# Fitting a helical minibinder to a mixed polar and nonpolar surface

A binder for this site had to cover aromatic and aliphatic side chains while accommodating the charges and backbone groups beside them. Burying nonpolar surface is generally favorable, but a polar group stripped of water needs a new partner. The target was a carboxymuconolactone decarboxylase-like domain-containing protein from Actinomycetes, and the minibinder had 84 residues.

Target sequence: MRRALPGVFPDGDIDLRDGGIADDLLEIGLTSVWGSLWDREGLSPRDRSLVTLSILIALGAESEMRTHFAIGRTNGLTDDEISELIYHAAGYTGFPAATAARNAARAALDS

Starting design: NKEEKEIDKEADELVKYFKSPRMRKKMKKLFKYVAKQAPEAKEMVKEKKEDLEEFKKKDFSDESLAEYIYFLLWRVIKEYKKAQ

The predicted pose of the binder on its target:
């Protein structure tokens, strides 16, 4: 099994800091989330998108939801599956969070 | 050389989708780093042009666009290493 290296977005060879508050956050996210978590074999990228979207819906993170709906489609989620995700989430988050998710999905995915 | 000029050109095209000069500089560095390791990255801007234009049309923040680019670059490197 070939695991993507943490060095997919490597520490040490490139400096992404800009001198602002929390300027290591970008590199930390690249190496841990994308370089490690997303590269694990135990869940497909499609399934990871379902997990990520469910968490973002619960957090009310609309800007991140828009991005991850686009990523989820790229990972193979259909419009019908995205609808079912939102319906299912409503049962656990309530309708305000589910409505925000529907708006974010439409903003990201509707032509 | 020709390869490095091509990578630089594609990096310049990609970073035009970002609003902040600081983010443009970061993304240019990241893209060029990846493209030197995984040449398939050079095709990413052209292959994803419609998606990138949609992000611009829908006024995604630089942070949101950056996460999309991280995802795409991660896929490029993963597929490149799988083929080795």
């Amino acid at each position: 099994m070939r695991r993507a290296l943490p060095g997919v977005f490597p520490d040490g060879d490139i400096d992404l800091r800009d001198g602002g508050i929390a300027d290591d956050l970008l590199e930390i996210g690249l190496t841990s989330v994308w370089g490690s978590l997303w590269d694990r074999e135990g869940l497909s990228p499609r399934d990871r998108s379902l997990v990520t979207l469910s968490i973002l819906i619960a957090l009310g993170a609309e800007s991140e939801m828009r991005t991850h709906f686009a990523i989820g489609r790229t990972n193979g989620l259909t419009d019908d599956e995205i609808s079912e995700l939102i319906y299912h989430a409503a049962g656990y988050t309530g309708f305000p969070a589910a409505t925000a998710a529907r708006n974010a999905a439409r903003a990201a995915l509707d032509s | 050389n020709k390869e490095e000029k091509e990578i630089d050109k594609e990096a310049d095209e990609l970073v035009k989708y970002f609003k902040s000069p600081r983010m443009r500089k970061k993304m240019k560095k990241l893209f060029k780093y990846v493209a030197k390791q995984a040449p398939e990255a050079k095709e990413m801007v052209k292959e994803k042009k419609e998606d990138l234009e949609e992000f611009k049309k829908k006024d995604f923040s630089d942070e949101s666009l950056a996460e999309y680019i991280y995802f795409l670059l991660w896929r490029v490197i993963k597929e490149y290493k799988k083929a080795q």

Every structure here was predicted, and every binding outcome was computed from those models rather than measured.

In the starting model, binder helix 4 laid Y70, F71 and W74 against target W34, with polar contacts from binder S64, E67 and K78 on either side. Helix 2 met the target loop from F9 to D18, while helix 3 and the following loop reached target R66, A70, A107 and A108. Each mutant was made from the best design so far, initially the starting design, and its mutations were carried forward only if it ranked higher.

## 1. W74->K

The W74->K mutation compromised predicted affinity for the target. The tryptophan, on helix 4, had rested against target W34 and W38 and hydrogen-bonded to the W34 backbone. With lysine, the binder could not be placed reliably, possibly because a positive charge was costly to bury among those rings.

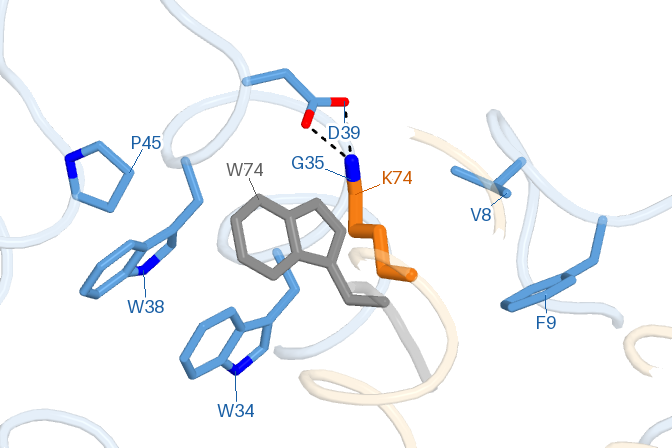
W74->K with target W34, W38 and D39; close-ups show the old side chain in gray, the new in orange and target residues in blue. Only one of the repeated predictions is pictured each time, with dashes for its possible hydrogen bonds; the text goes by what most predictions agree on, which may be fewer bonds.

## 2. R22->M + Y33->L

The predicted consequence of R22->M + Y33->L was preserved binding. On helix 2, M22 lost the arginine's contact with target D18, and L33 kept target P10 while exchanging I14 for D11 and G12. New contacts elsewhere, including binder L30 with target I14 and binder I77 with target F9, may have offset the losses.

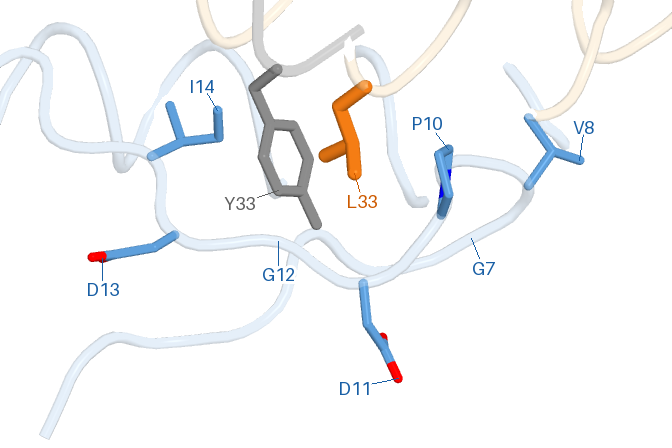
Y33->L with target P10, D11, G12 and I14.

## 3. F55->D + F71->L

For F55->D + F71->L, the computed effect was unfavorable for binding. Binder F55, on helix 3, had touched target A70, while F71, on helix 4, had sat among target W34, I71, T74 and N75. No dependable complex emerged, and removing either ring could have been responsible.

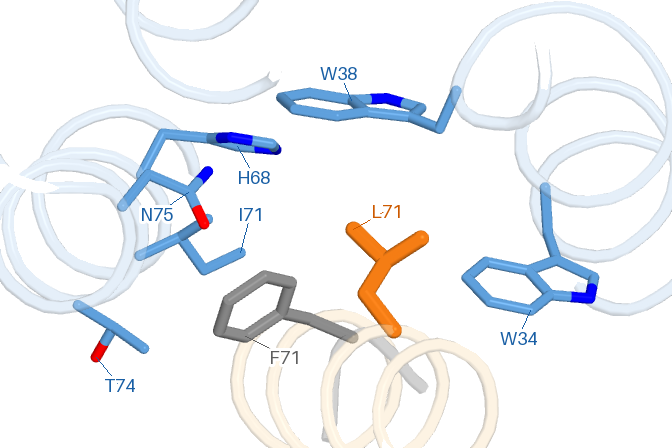
F71->L with target W34, I71, T74 and N75.

## 4. E67->Q

With E67->Q, predicted affinity was neither raised nor lowered relative to the best design so far. The helix 4 glutamate had contacted target W34 and hydrogen-bonded to H68, whereas glutamine only grazed target W34, E64, T67 and I71. Apparently the negative charge was dispensable when a polar side chain of similar size remained.

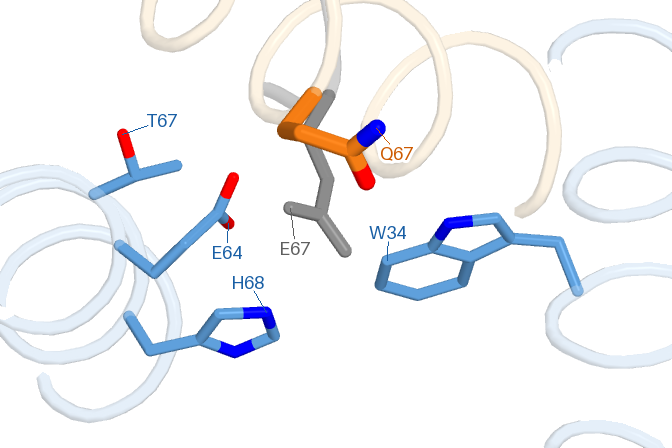
E67->Q with target W34, E64, T67 and H68.

## 5. E67->I + K78->N

The E67->I + K78->N mutations reduced predicted affinity. They removed the helix 4 groups that had formed a hydrogen bond with target H68 and a salt bridge with target D39, and the binder's position became uncertain. Branched, nonpolar isoleucine may have suited its partly polar surroundings poorly, but neither mutation was isolated.

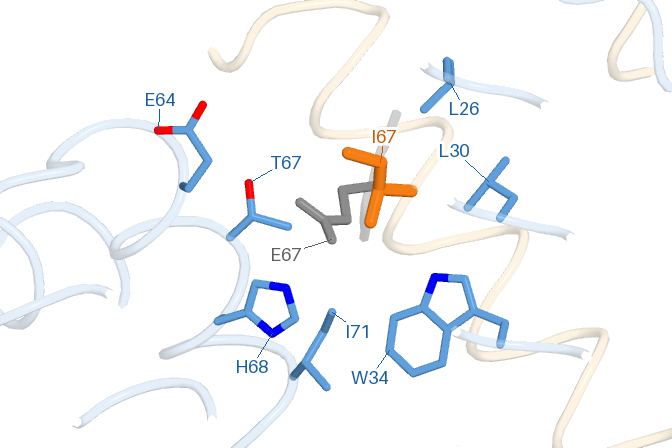
E67->I with target W34, T67, H68 and I71.

## 6. K78->Y

The modelled consequence of K78->Y was essentially unchanged binding. The salt bridge to target D39 disappeared, and tyrosine merely brushed target L5 and D39. That ion pair therefore seemed to contribute little, which shifted suspicion in the previous mutant toward E67->I.

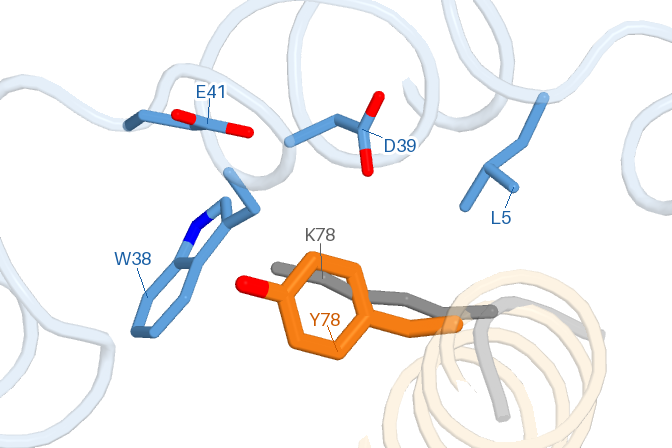
K78->Y with target L5, W38, D39 and E41.

## 7. Y33->M + Y68->E

Y33->M + Y68->E had an unfavorable predicted effect on binding. Binder Y33 had lain against target P10 and I14, and binder Y68, on helix 4, against target I71. The mutant gave no trustworthy arrangement. Since leucine had been tolerated at position 33, a carboxylate beside nonpolar I71 was the likelier cause, though it was not tested alone.

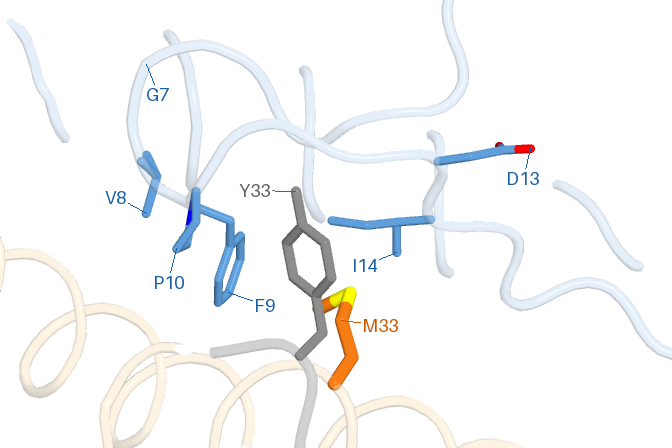
Y33->M with target F9, P10, D13 and I14.

## 8. E67->Y

With E67->Y, predicted affinity fell below that of the best design so far. Glutamate had fitted beside target W34 and H68, but tyrosine left the binding mode unresolved. Together with the glutamine and isoleucine mutants, this suggested that binder position 67 preferred a slender, flexible, polar side chain.

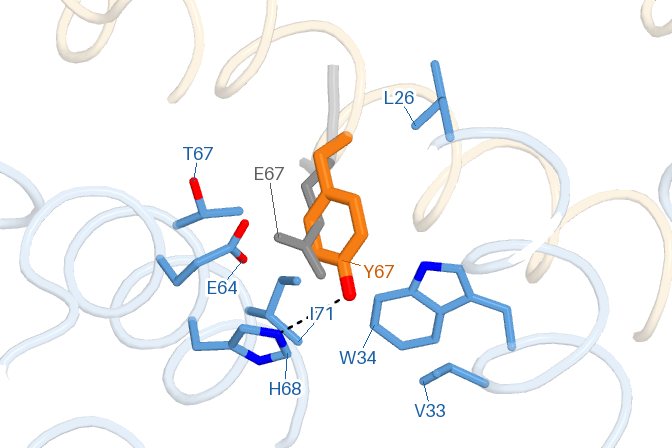
E67->Y with target W34, T67, H68 and I71.

## 9. S61->N + K81->E

The S61->N + K81->E mutations spared predicted affinity. In the binder loop, N61 turned a glancing contact with target S63 into a hydrogen bond. On helix 4, E81 skimmed target R3 and L5, where lysine had lacked a steady partner. Binder R22 also gained a salt bridge to target D18. These polar gains may only have repaid the cost of displacing water.

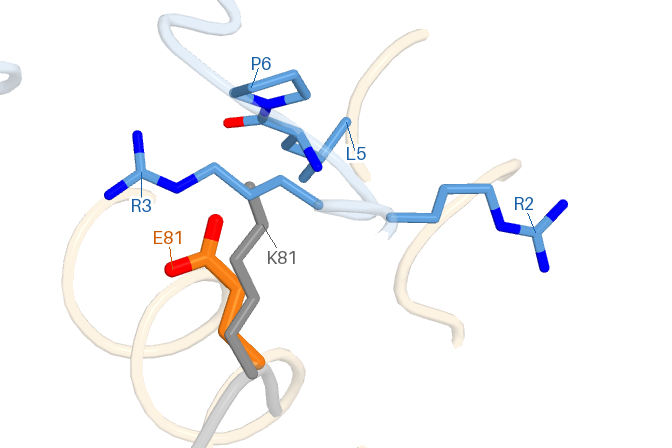
K81->E with target R2, R3, L5 and P6.

## 10. Y70->M + I77->L

The predicted consequence of Y70->M + I77->L was strengthened binding, and this mutant became the best design so far. On helix 4, M70 retained target L26 and L30 but gave up W34, while L77 reached target F9 as well as V8. Binder W74 gained a hydrogen bond to target D39, and binder Y33 lost target P10. Flexible methionine and the differently branched leucine may have fitted this nonpolar patch better, although their contributions could not be separated.

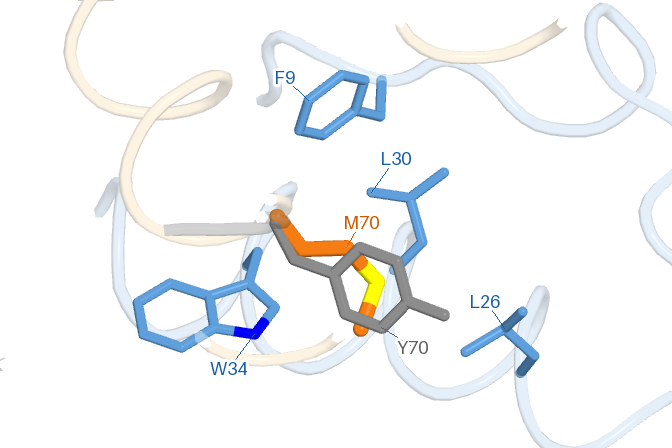
Y70->M with target F9, L26, L30 and W34.

## 11. M70->Y + F71->L

For M70->Y + F71->L, the computed effect was strongly unfavorable. Binder M70 had covered target L26 and L30, and binder F71 had spanned target W34, I71, T74 and N75; the mutant could not be positioned with confidence. Tyrosine at 70 had supported an interface in the starting design, so suspicion fell mainly on F71->L, shared with mutant 3.

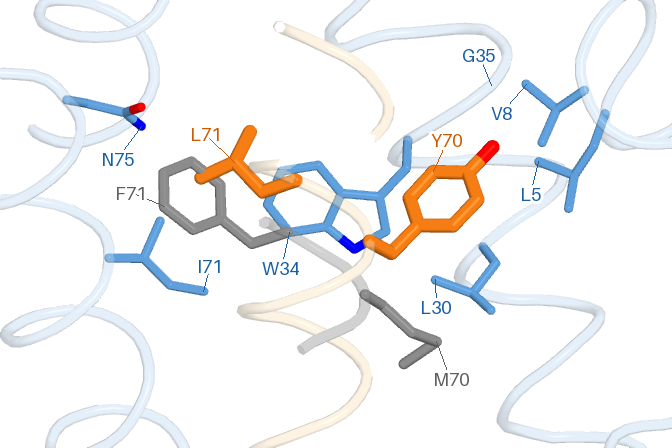
M70->Y + F71->L with target L30, W34, I71 and N75.

## 12. K29->H + M70->W

With K29->H + M70->W, predicted affinity dropped far below that of the best design so far. Binder K29, on helix 2, had hydrogen-bonded to the backbone of target D15. Histidine may have been too short to do so, or tryptophan too bulky for methionine's place against target L26 and L30. No reliable complex was available to distinguish these explanations.

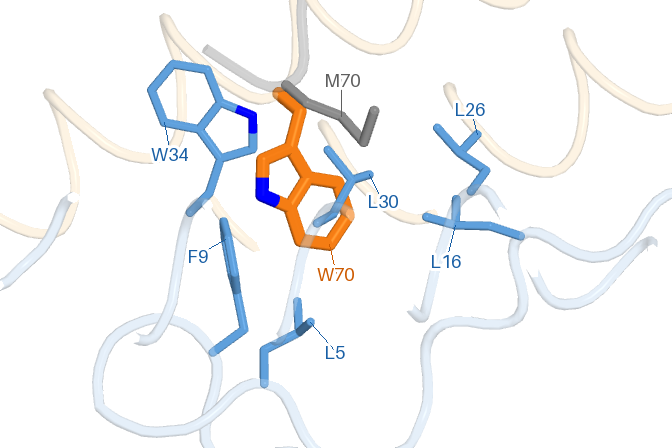
M70->W with target F9, L26, L30 and W34.

## 13. R22->N + D59->G

The R22->N + D59->G mutations boosted predicted affinity, and both were carried forward. Binder N22 touched target D18 more lightly than arginine had, and loop position 59 had no steady target contact before or after. Binder L30 gained target I14, but the contacts did not really explain the improvement. Glycine might have eased the turn before helix 4.

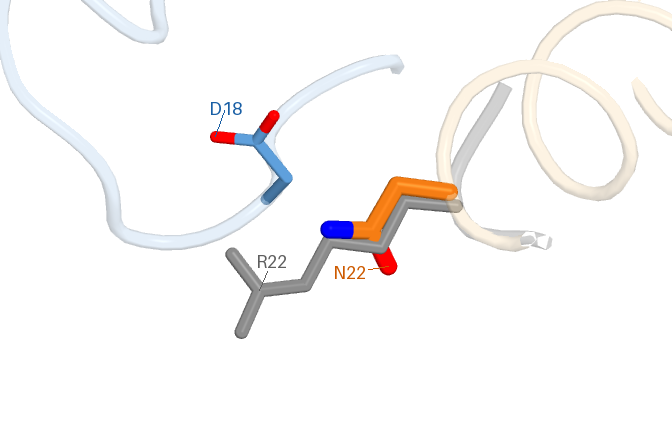
R22->N with target D18.

## 14. K58->M + S64->Y

The modelled consequence of K58->M + S64->Y was greatly weakened binding. On helix 3, M58 lay against target A107 and A108 but lost the hydrogen bonds to the A107 and D110 backbone. On helix 4, Y64 replaced serine's bonds to target S63 and T67 with one to target E64. Lysine's amine may have suited the free carbonyls at the end of the target helix, though tyrosine's bulk could also have mattered.

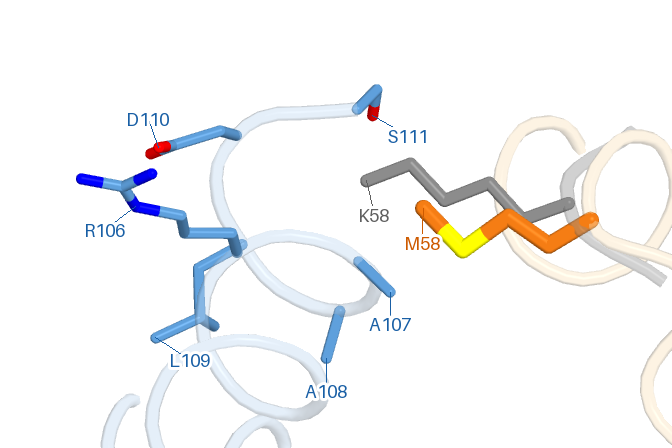
K58->M with target A107, A108 and D110.

## 15. Y68->F + F71->K

Y68->F + F71->K was predicted to be highly unfavorable for binding. Binder Y68 had contacted target A70 and I71, next to the patch occupied by binder F71, and the mutant had no credible placement. Phenylalanine preserved the ring at 68, so putting a charge between target W34 and I71 seemed the more disruptive mutation.

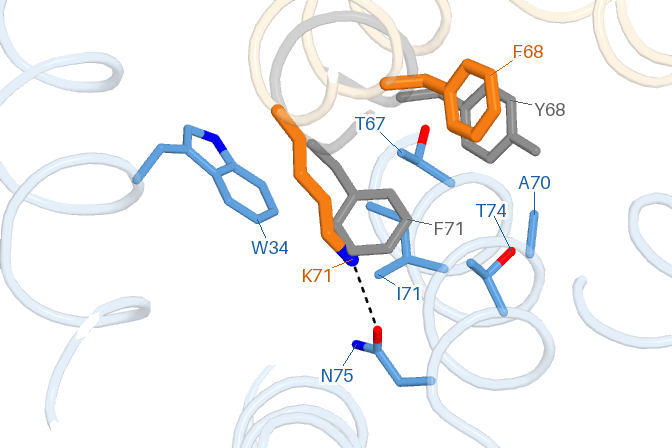
Y68->F + F71->K with target W34, A70, I71, T74 and N75.

## 16. F60->I + L77->Y

With F60->I + L77->Y, predicted affinity was sharply lowered relative to the best design so far. Binder loop residue 60 exchanged target R66 and A108 for T67, while Y77 kept target F9 but lost V8. Hydrogen bonds from binder Y33 and K58 to target D13 and D110, respectively, also vanished. Such scattered losses suggested that one or both mutations had shifted the binder's seating.

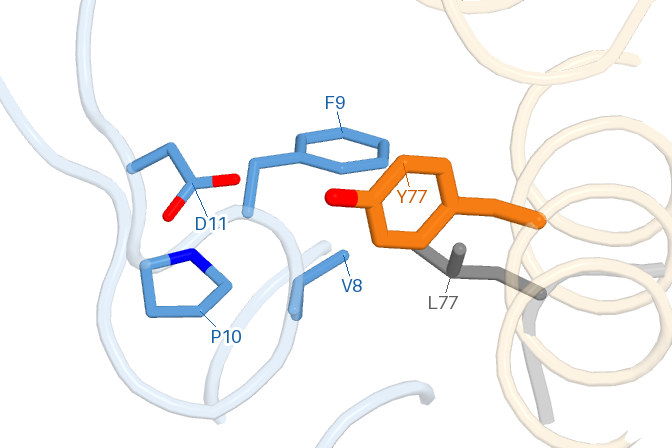
L77->Y with target V8, F9, P10 and D11.

## 17. K58->W + W74->H

The K58->W + W74->H mutations severely compromised predicted affinity. Binder W58 still bonded to the target backbone at A107, but no longer at D110. Binder H74 kept the hydrogen bonds to target W34 and D39 yet lost touch with W38 and P45, and binder Y68 left target A70. The penalty could have arisen at either mutated site.

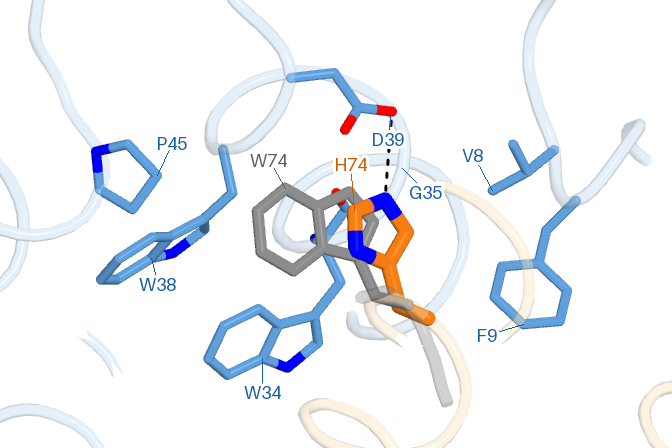
W74->H with target F9, W34, W38, D39 and P45.

## 18. S64->E

The predicted consequence of S64->E was stronger binding, and the mutation was kept. Glutamate preserved hydrogen bonds with target S63 and, through its own backbone, T67, while adding a salt bridge to target R66. Binder E67 and Y68 gained hydrogen bonds to target W34 and T74, respectively. This gain belonged to a single mutation, plausibly because a longer, acidic side chain could reach the arginine without abandoning serine's partners.

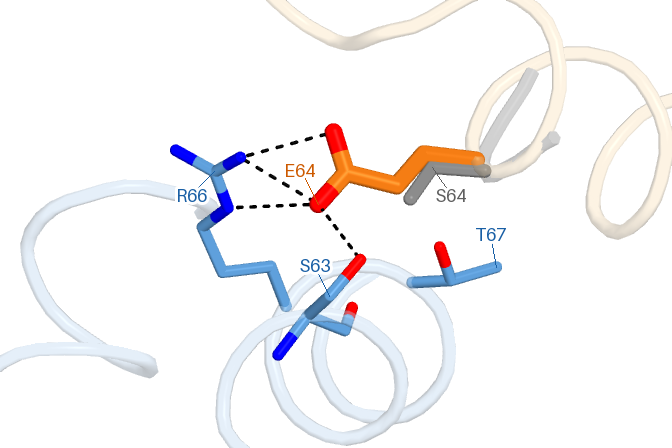
S64->E with target S63, R66 and T67.

## 19. F71->Y + W74->S

For F71->Y + W74->S, the computed effect was about neutral, and the pair was not kept. Binder S74 retained target F9 and the bond to the W34 backbone but lost V8, W38, D39 and P45. Binder Y71 gave up target T74, reached W38 and hydrogen-bonded to N75, while binder R75 bonded to the target W38 backbone. These neighbors may have compensated for the missing indole.

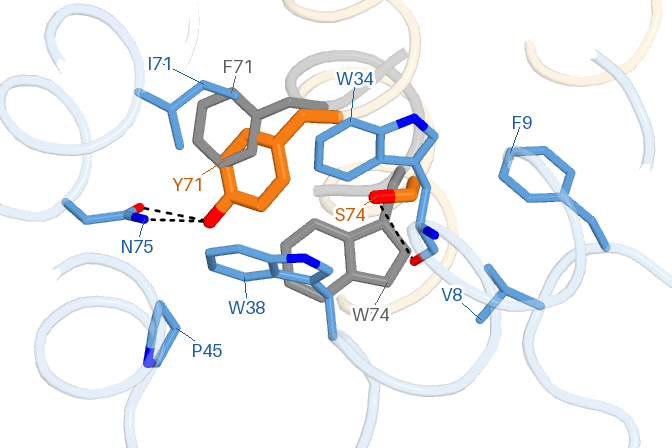
F71->Y + W74->S with target F9, W34, W38, I71 and N75.

## What the target wanted from a binder

The best design overall was mutant 18, carrying R22->N + D59->G + S64->E + Y70->M + I77->L. Its predicted binding was far better than that of the starting design, and its interface was modelled with confidence.

Final design: NKEEKEIDKEADELVKYFKSPNMRKKMKKLFKYVAKQAPEAKEMVKEKKEDLEEFKKKGFSDEELAEYIMFLLWRVLKEYKKAQ

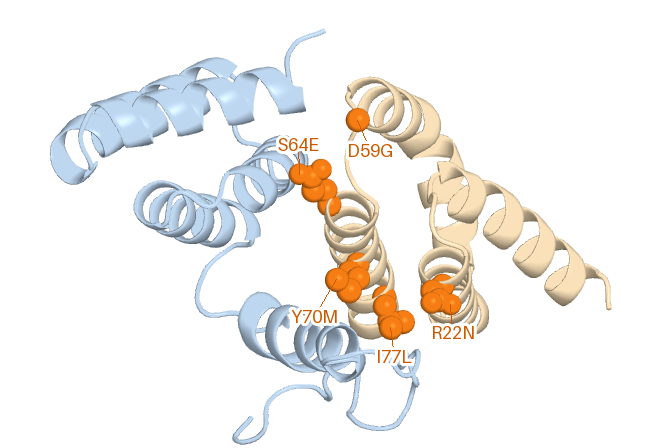
The final complex, with the target in pale blue, the binder in pale orange and side chains that differ from the start as orange spheres.

The predictions favored a largely nonpolar face on binder helix 4: an aromatic ring at 71 against target W34 and I71, tyrosine at 68 over target A70 and I71, methionine at 70 against target L26 and L30, and leucine at 77 against target V8 and F9. Tryptophan at 74 covered a broad patch, although serine served about as well when paired with Y71.

Around that face, the models favored glutamate at binder position 64 for target R66, and glutamate or glutamine at 67. The best design also kept K58 and F60 near the end of the target chain, F55 on target A70, and K26, K29, L30 and Y33 along the target loop. Binder positions 22, 61, 78 and 81 were more permissive.

The predictions argued most directly against lysine at binder position 74 and tyrosine at 67. Evidence from paired mutations, which left individual blame uncertain, also disfavored acids at 55 or 68, leucine or lysine at 71, large rings at 64, 70 or 77, and replacing the lysine at 58.